# A minibinder against the peptidase M15A C-terminal domain-containing protein

The target was a bacterial peptidase M15A C-terminal domain-containing protein.

Target sequence: MNKNTLIALSVVAAEAVVPLDAKEAASHFTIRELTHSATARRLGIDNTPPPQAVEAMYRLINDVLEPARIQYGSPIYVNSGYRCKALNKAVGGAERSYHLAGRAADLTTGSIEGNRRLYEILCTLPHRELILERGGIWIHVAW

Starting binder sequence: SHNWTEAQKRARLNEMFLAALRQIRADLGAGESIEPDEFLAAFKAFLRAEFPEDFEDVEGFLQ

Predicted structure:
Amino acid sequence: MNKNTLIALSVVAAEAVVPLDAKEAASHFTIRELTHSATARRLGIDNTPPPQAVEAMYRLINDVLEPARIQYGSPIYVNSGYRCKALNKAVGGAERSYHLAGRAADLTTGSIEGNRRLYEILCTLPHRELILERGGIWIHVAW
Amino acid sequence: SHNWTEAQKRARLNEMFLAALRQIRADLGAGESIEPDEFLAAFKAFLRAEFPEDFEDVEGFLQ
């Protein structure tokens, strides 16, 4: 079974094919990390992604986040990933945010200089949006 | 306030950023994330509380 089949089976995990956890164990990023928001929990918002957003998040991980993590060589922390409509509204996100589709992540490395270095790496990877936010406190990337 | 160069202010901000990030993440559940605006608010609140003089010197970098 090839890499595309594993990714597709992860997207259809509700359809019970190849184990999702084997793919996630090999990656520095997980769907859980991209969906389990302390903000959503505090507000009582269910941020469970639909299957198409899960598929988009796996593409985000495989094409953008994991390659960036490997090049950066140090931890990258997720501030936000998938947002359901209620969460996106609650945090003042744009009505057509790529976060709604599971196509975006907000990231930080733990230093302004680390965030700038990560931004330079992300410039070389697939993206439709790439923004160094609030003086470099975090990075927004979307495919 | 300190009489720092711009480079010294940036270096200090990076150190305080890491301290704030570690505290914010320690307060999260396992595998959780915190939305950027809430992260930034917590970051500033931590710096004001724990490093008030240093934060005053570097707050201009947090636009």

All structures and binding outcomes described here came from computation, and none was measured.

## The first helix

The first variant, F17A+F61R, was predicted to impair binding severely. In the parent sequence, Phe17 of the binder's first helix lay against target residues Gly110, Ser111, Ile112 and Ile137, while Phe61 of the third helix only grazed the target's Gly135. The variant could not be placed reliably on the target. Removing a large nonpolar ring was a plausible cause, but the two replacements were not separated.

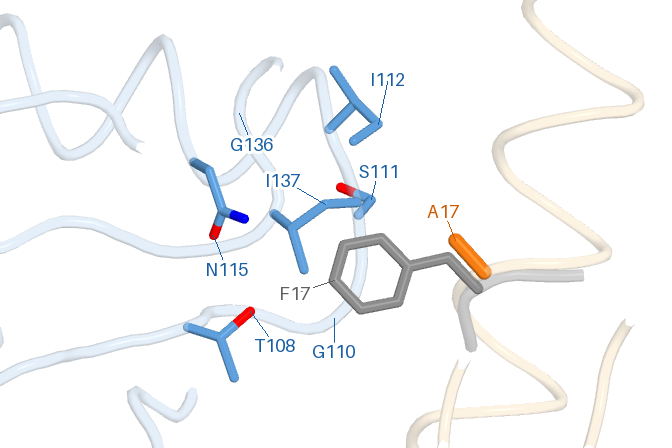
F17A, laid onto the parent's pose near Gly110, Ser111, Ile112 and Ile137, with the old side chain in gray, the new one in orange and target residues in blue. Throughout, dashed lines are the polar contacts of just the one model drawn; some don't hold up in repeat predictions, and the text doesn't count them.

R25I also ranked far lower than the parent sequence. Binder Arg25, further along the same helix, had rested against the target's Tyr77, and with isoleucine no dependable bound arrangement emerged. A short, branched side chain may have lacked the reach and polar tip that suited this position.

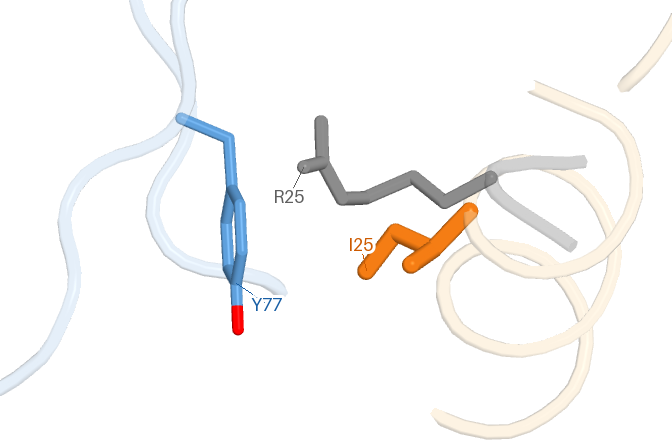
R25I, laid onto the parent's pose, beside target Tyr77.

With L21F+R25E, predicted binding was stronger, and this variant became the parent sequence. Binder Leu21 had touched only Tyr77 of the target, whereas Phe21 also reached Thr108 and Gly110. Binder Glu25 kept the contact with target Tyr77 and added a hydrogen bond to it. Elsewhere, binder Asn14 gained a hydrogen bond to the backbone of target Glu113. The broader ring could have seated the helix better, although this comparison alone credited neither replacement.

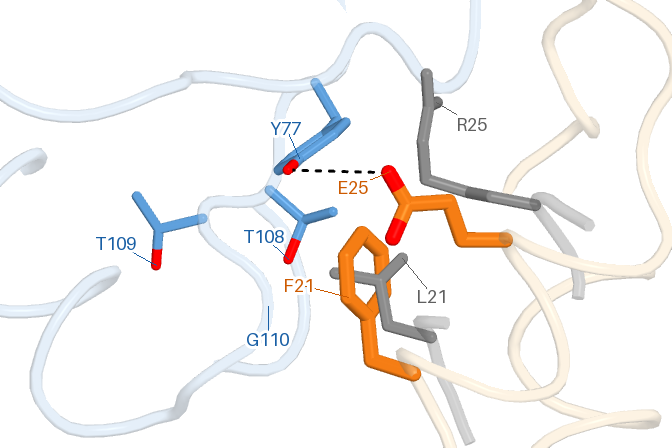
L21F+R25E with target Tyr77, Thr108, Thr109 and Gly110.

## The connecting loop and its flanking helices

E35V was predicted to be harmful. Glu35, in the loop between the binder's first and second helices, had formed a hydrogen bond with target Ser80 and a salt bridge with target Arg83. Valine still touched the target's Thr39 and Val91 but could make neither polar interaction, which suggested that nonpolar contact alone was a poor substitute at this site.

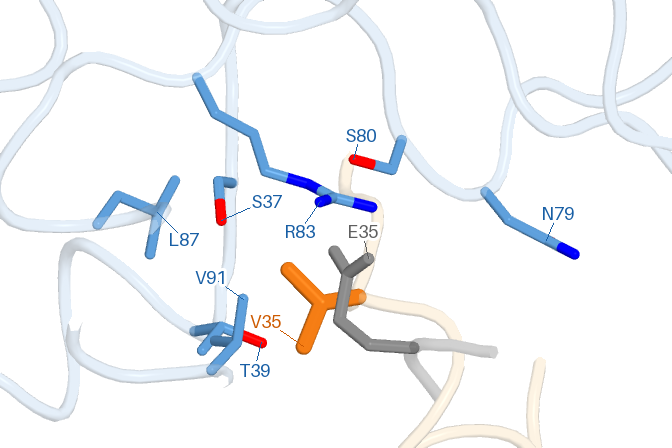
E35V among target Thr39, Ser80, Arg83 and Val91.

F43V was predicted to improve binding greatly and was carried forward. Phe43, in the binder's second helix, had leaned on target Ile137, while valine made no lasting contact with the target. The contacts did not explain the gain. One possibility was that the smaller side chain relieved crowding among the binder's helices.

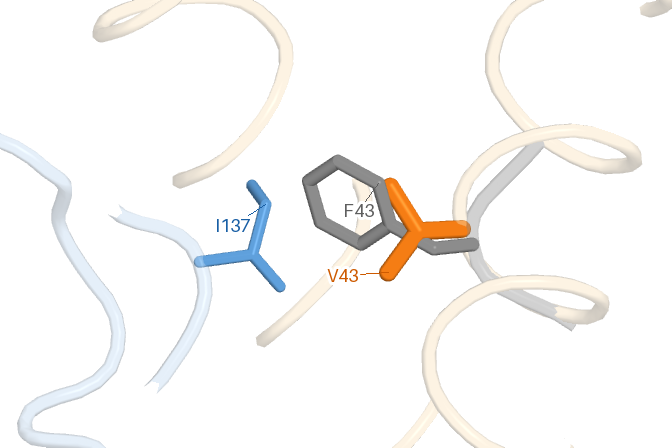
F43V near target Ile137.

For F17W, the predicted effect was strongly negative. The binder's phenylalanine had fitted against the target's Gly110 to Ile112 stretch and Ile137, but the tryptophan variant gave no trustworthy model of the complex. Aromatic character was apparently not enough, and the larger indole may not have matched the shape of the site.

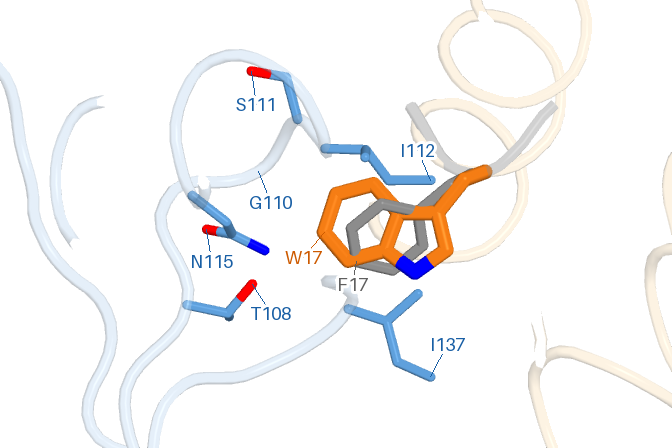
F17W with target Gly110, Ser111, Ile112 and Ile137.

E25R ranked higher, and the parent sequence thereby regained its original arginine. The side chain stayed against target Tyr77 but gave up the hydrogen bond that glutamate had made. In the loop, binder Ser33 exchanged its hydrogen bonds to target His36 and Ala38 for a side-chain bond to the Ala38 backbone. Arginine can lie favorably against an aromatic ring, which might explain its advantage over both glutamate and isoleucine. The result also pointed to L21F as the helpful half of the earlier pair.

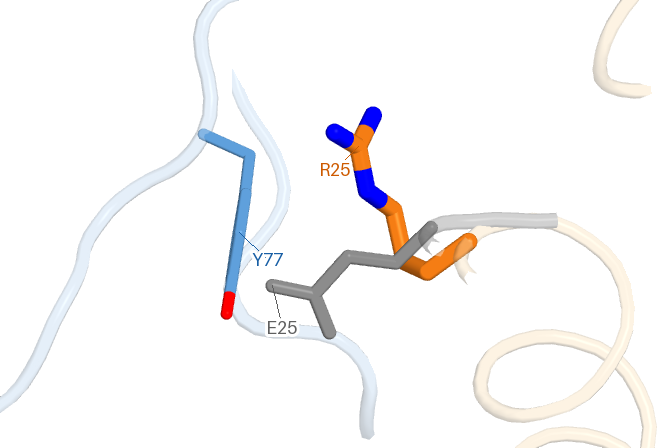
E25R beside target Tyr77.

With L13F, predicted binding was much weaker. Both side chains touched target Ile112 from the binder's first helix, but the neighboring binder residue Asn14 lost its contact with Ile112 and its hydrogen bonds to the target backbone at Ile112 and Glu113. The bulkier ring may have displaced this end of the helix, at a cost that new contacts in the binder's loop did not repay.

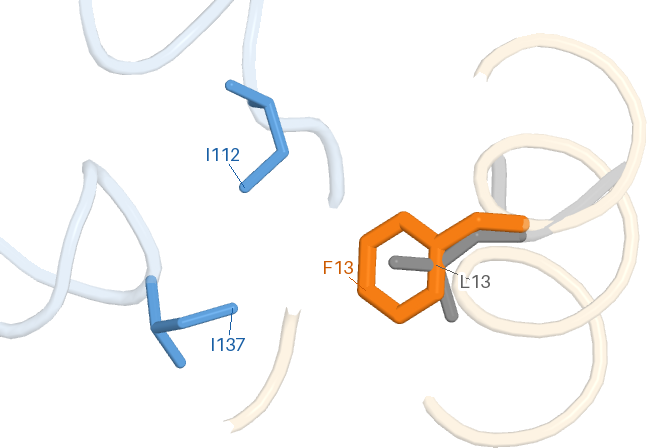
L13F near target Ile112 and Ile137, with the parent laid onto the variant's pose.

## The loop against the target's polar surface

I34M was predicted to be harmless, but it brought no gain and was not kept. Binder Ile34 had only brushed target Asn79. Methionine formed a hydrogen bond to that residue through its backbone, an interaction that needs no particular side chain, consistent with a tolerant position.

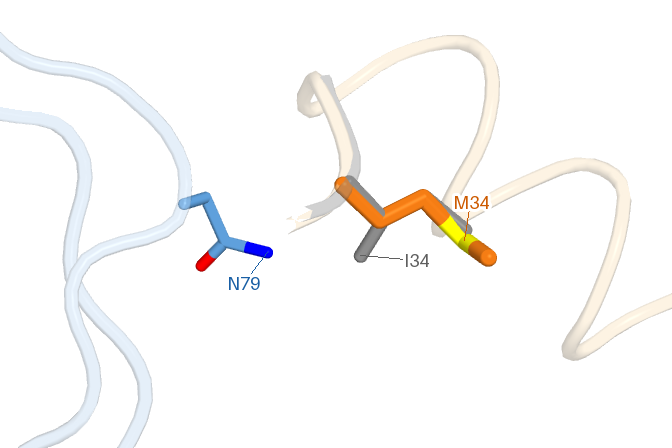
I34M beside target Asn79.

S33E was predicted to impair binding. The hydroxyl of binder Ser33 had bonded to the backbone of target Ala38. Glutamate lost that bond, made a main-chain hydrogen bond with target His36 and spread across the target's Val78, Asn79 and Ser80. Meanwhile, binder Pro36 parted from target Asn79, and binder Phe39 from target Thr108. The longer side chain seemed to gain its contacts at the expense of the second helix.

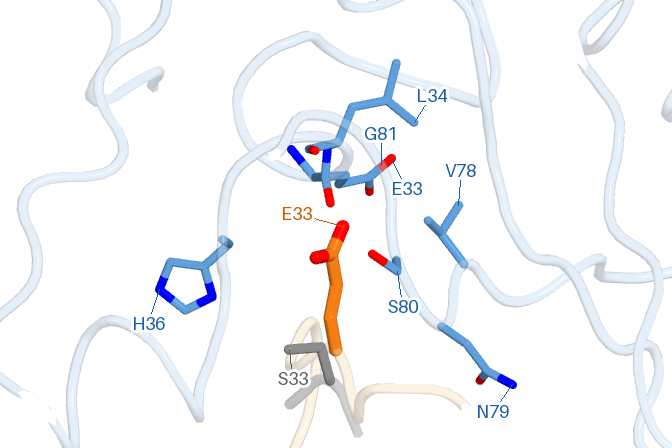
S33E with target His36, Val78, Asn79 and Ser80.

L13A+E32Q ranked lower than the parent sequence. Alanine scarcely reached target Ile112, on which leucine had rested. In the binder's loop, Glu32 had formed a salt bridge with target Arg41, whereas neutral glutamine made a hydrogen bond to target His36. The reduced nonpolar contact, the lost charge pair or both could have been responsible.

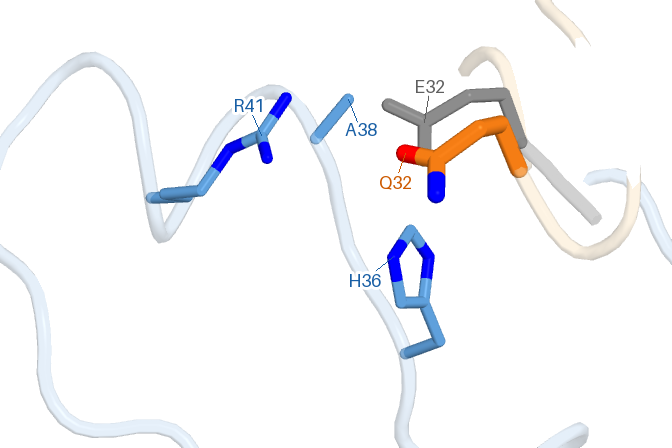
E32Q with target His36, Ala38 and Arg41.

## The helices around target Ile112, Ile137 and Trp138

The predicted effect of L62R was strongly negative. Leu62, in the binder's third helix, had made only glancing contact with target Arg134, Gly135 and Ile137, and arginine held no steady contact. Binder Phe61 also lost its main-chain hydrogen bond to target Gly135. Leucine may have helped hold the helix in place, or a positive charge may have been unwelcome near target Arg134.

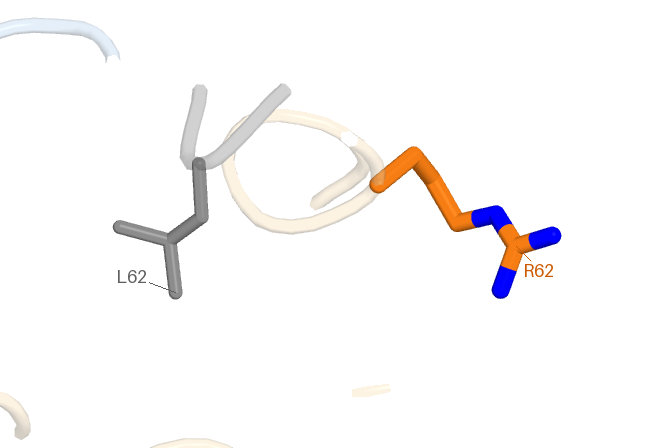
L62R, with the parent laid onto the variant's pose and no target residue near enough to draw.

P36S+D37N left predicted binding about the same and was not adopted. At the start of the binder's second helix, Pro36 had sat against target Asn79, Asp106 and Trp138. Serine retained the Trp138 contact and donated a hydrogen bond to Asp106, perhaps offsetting the loss of the proline ring. Binder residue 37 merely skimmed target Val91, whether it was aspartate or asparagine.

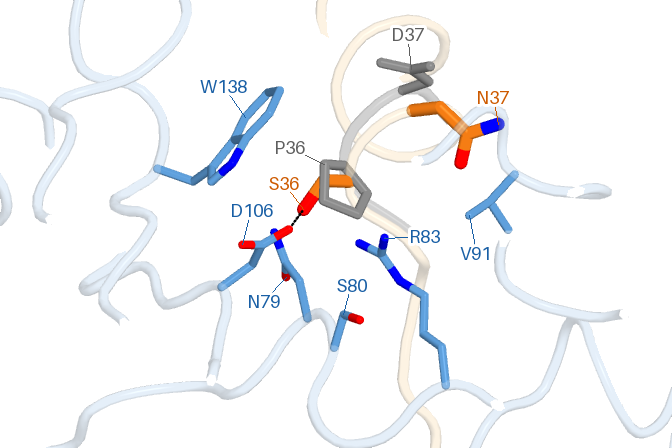
P36S+D37N with target Asn79, Val91, Asp106 and Trp138.

F17L was predicted to be very harmful. Leucine preserved the contacts with target Ile112 and Ile137 but not those with Gly110 and Ser111. Along the same helix, binder Leu13 left target Ile112, and binder Phe21 moved from target Tyr77 toward Ser111 and Ile137. Taken with the tryptophan result, this suggested that the site required the size and flat shape of a phenyl ring.

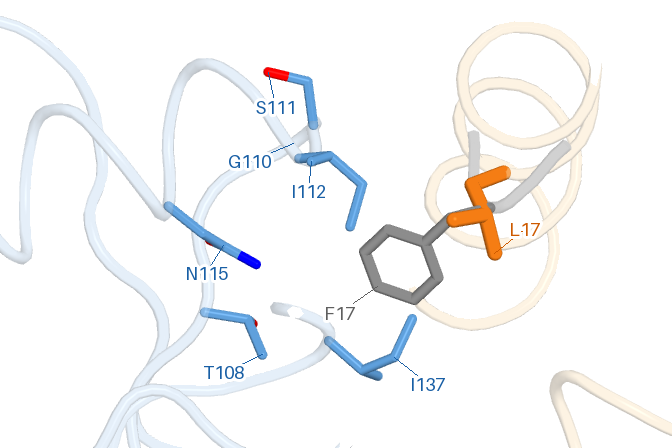
F17L with target Gly110, Ser111, Ile112 and Ile137.

L13R ranked far lower. Arginine hardly touched target Ile112, binder Asn14 lost its contact with the same residue, and binder Arg25 came away from target Tyr77. A charged group is a poor partner for an isoleucine side chain. Since phenylalanine had also fared badly, binder position 13 appeared to favor a medium-sized aliphatic residue.

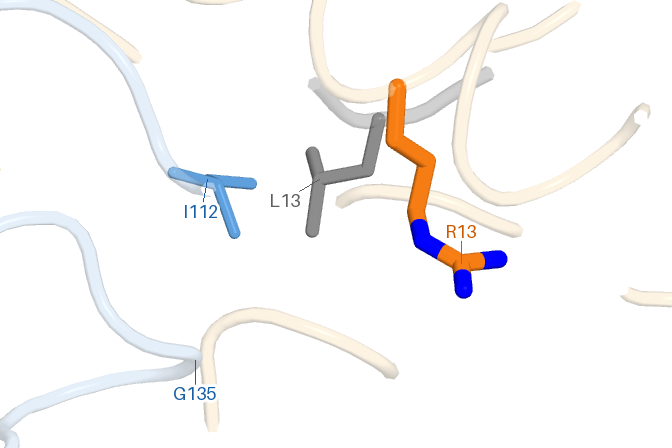
L13R near target Ile112 and Gly135.

With F39I+F61Q, predicted binding was far weaker. Phe39 of the binder's second helix had lain against target Thr108 and Ile137, and the backbone of binder Phe61 had bonded to target Gly135. Neither new residue kept a stable contact. The binder shifted on the target, and its Asn14 lost the hydrogen bonds to the target backbone. The rings may have supported the arrangement of the helices, but their separate contributions remained unknown.

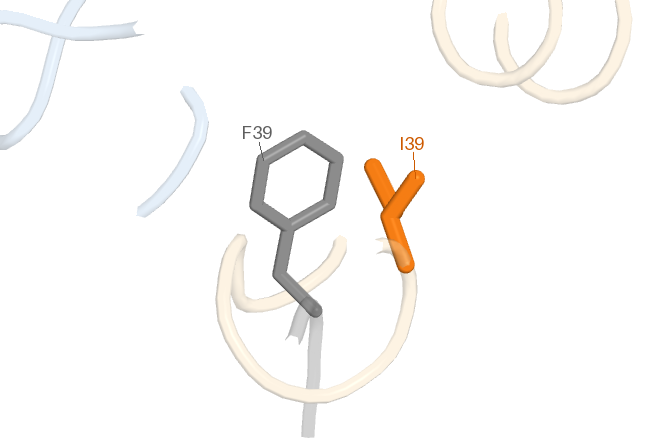
F39I, with the parent laid onto the variant's pose and no target residue near enough to draw.

## Contacts near the target's arginines

L40F was predicted to be harmless, and the parent sequence stayed as it was. Leu40 of the binder's second helix had contacted target Arg134 and Ile137, and phenylalanine extended this to Trp138. However, binder Leu13 lost target Ile112, and binder Phe61 lost its bond to target Gly135. There seemed to be room for a larger nonpolar group, but no net benefit from it.

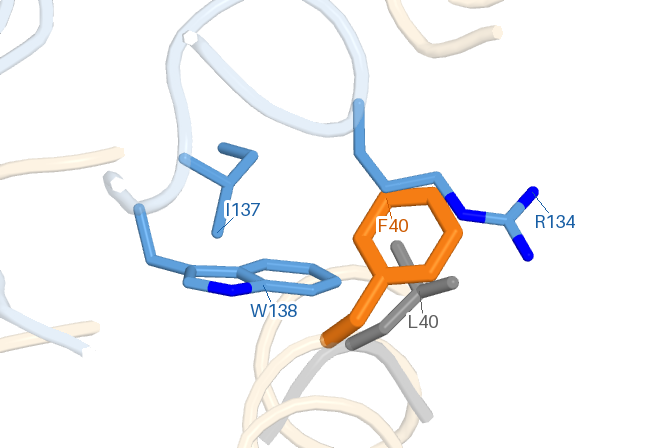
L40F with target Arg134, Ile137 and Trp138.

E38Y ranked about level with the parent sequence and was not carried forward. Glu38, also in the binder's second helix, had formed a salt bridge with target Arg42, whereas tyrosine lightly touched the target's Thr39 and Arg42. That charge pair apparently contributed little, as is common for salt bridges open to water.

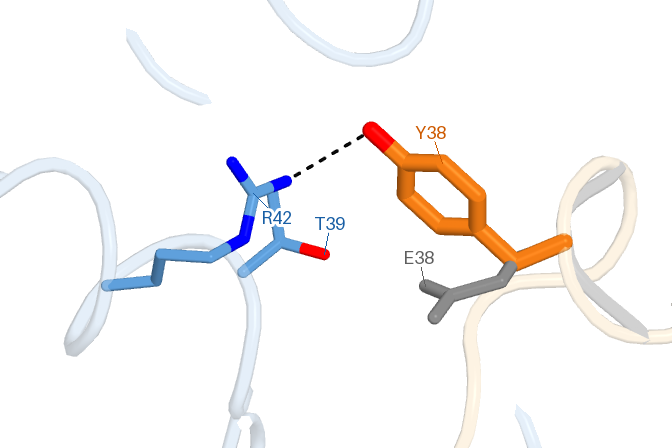
E38Y near target Thr39 and Arg42, with the parent laid onto the variant's pose.

F17L+E35S was predicted to impair binding severely. It removed both the binder's ring beside target Gly110 and Ser111 and its carboxylate facing target Ser80 and Arg83, and no reliable placement was found. Because F17L alone had been very harmful, the share due to serine could not be judged.

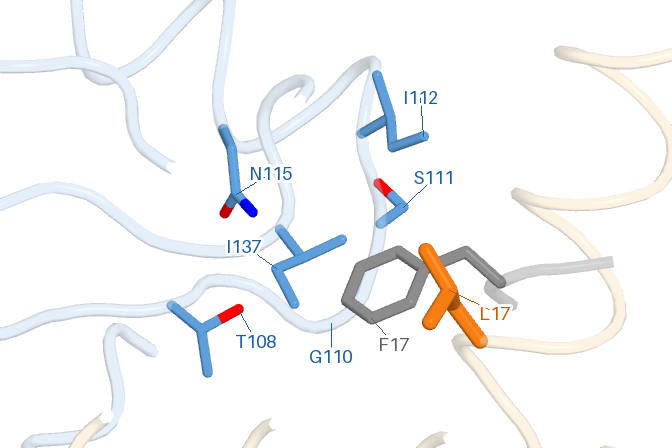
F17L, laid onto the parent's pose, with target Gly110, Ser111, Ile112 and Ile137.

## The interface as a whole

The best design differed from the start by L21F+F43V. It ranked far higher than the start, and its interface was predicted with confidence.

Final binder sequence: SHNWTEAQKRARLNEMFLAAFRQIRADLGAGESIEPDEFLAAVKAFLRAEFPEDFEDVEGFLQ

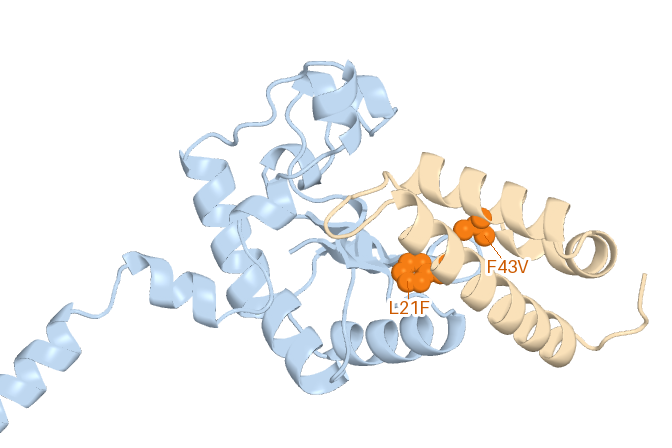
The final complex, with the target in pale blue, the binder in pale orange and the side chains that differ from the start as orange spheres.

The predictions favored a closely fitted first helix on the binder: leucine at 13 against target Ile112, phenylalanine at 17 against target Gly110 to Ile112 and Ile137, and arginine at 25, probably aided by phenylalanine at 21, against target Tyr77. In the binder's loop, they favored a small hydrogen-bonding serine at 33 and a glutamate at 35 facing target Ser80 and Arg83. Away from the closest contacts, valine was much preferred to phenylalanine at binder position 43, and leucine to arginine at 62.

Binder positions 34, 36, 37, 38 and 40 tolerated the replacements tried. The binder's Glu32, Phe39 and Phe61 were changed only within pairs that ranked lower, so retaining them was the cautious choice. The predictions disfavored a larger or smaller side chain at binder position 17, aromatic bulk or positive charge at 13, isoleucine at 25, glutamate at 33 and loss of the carboxylate at 35.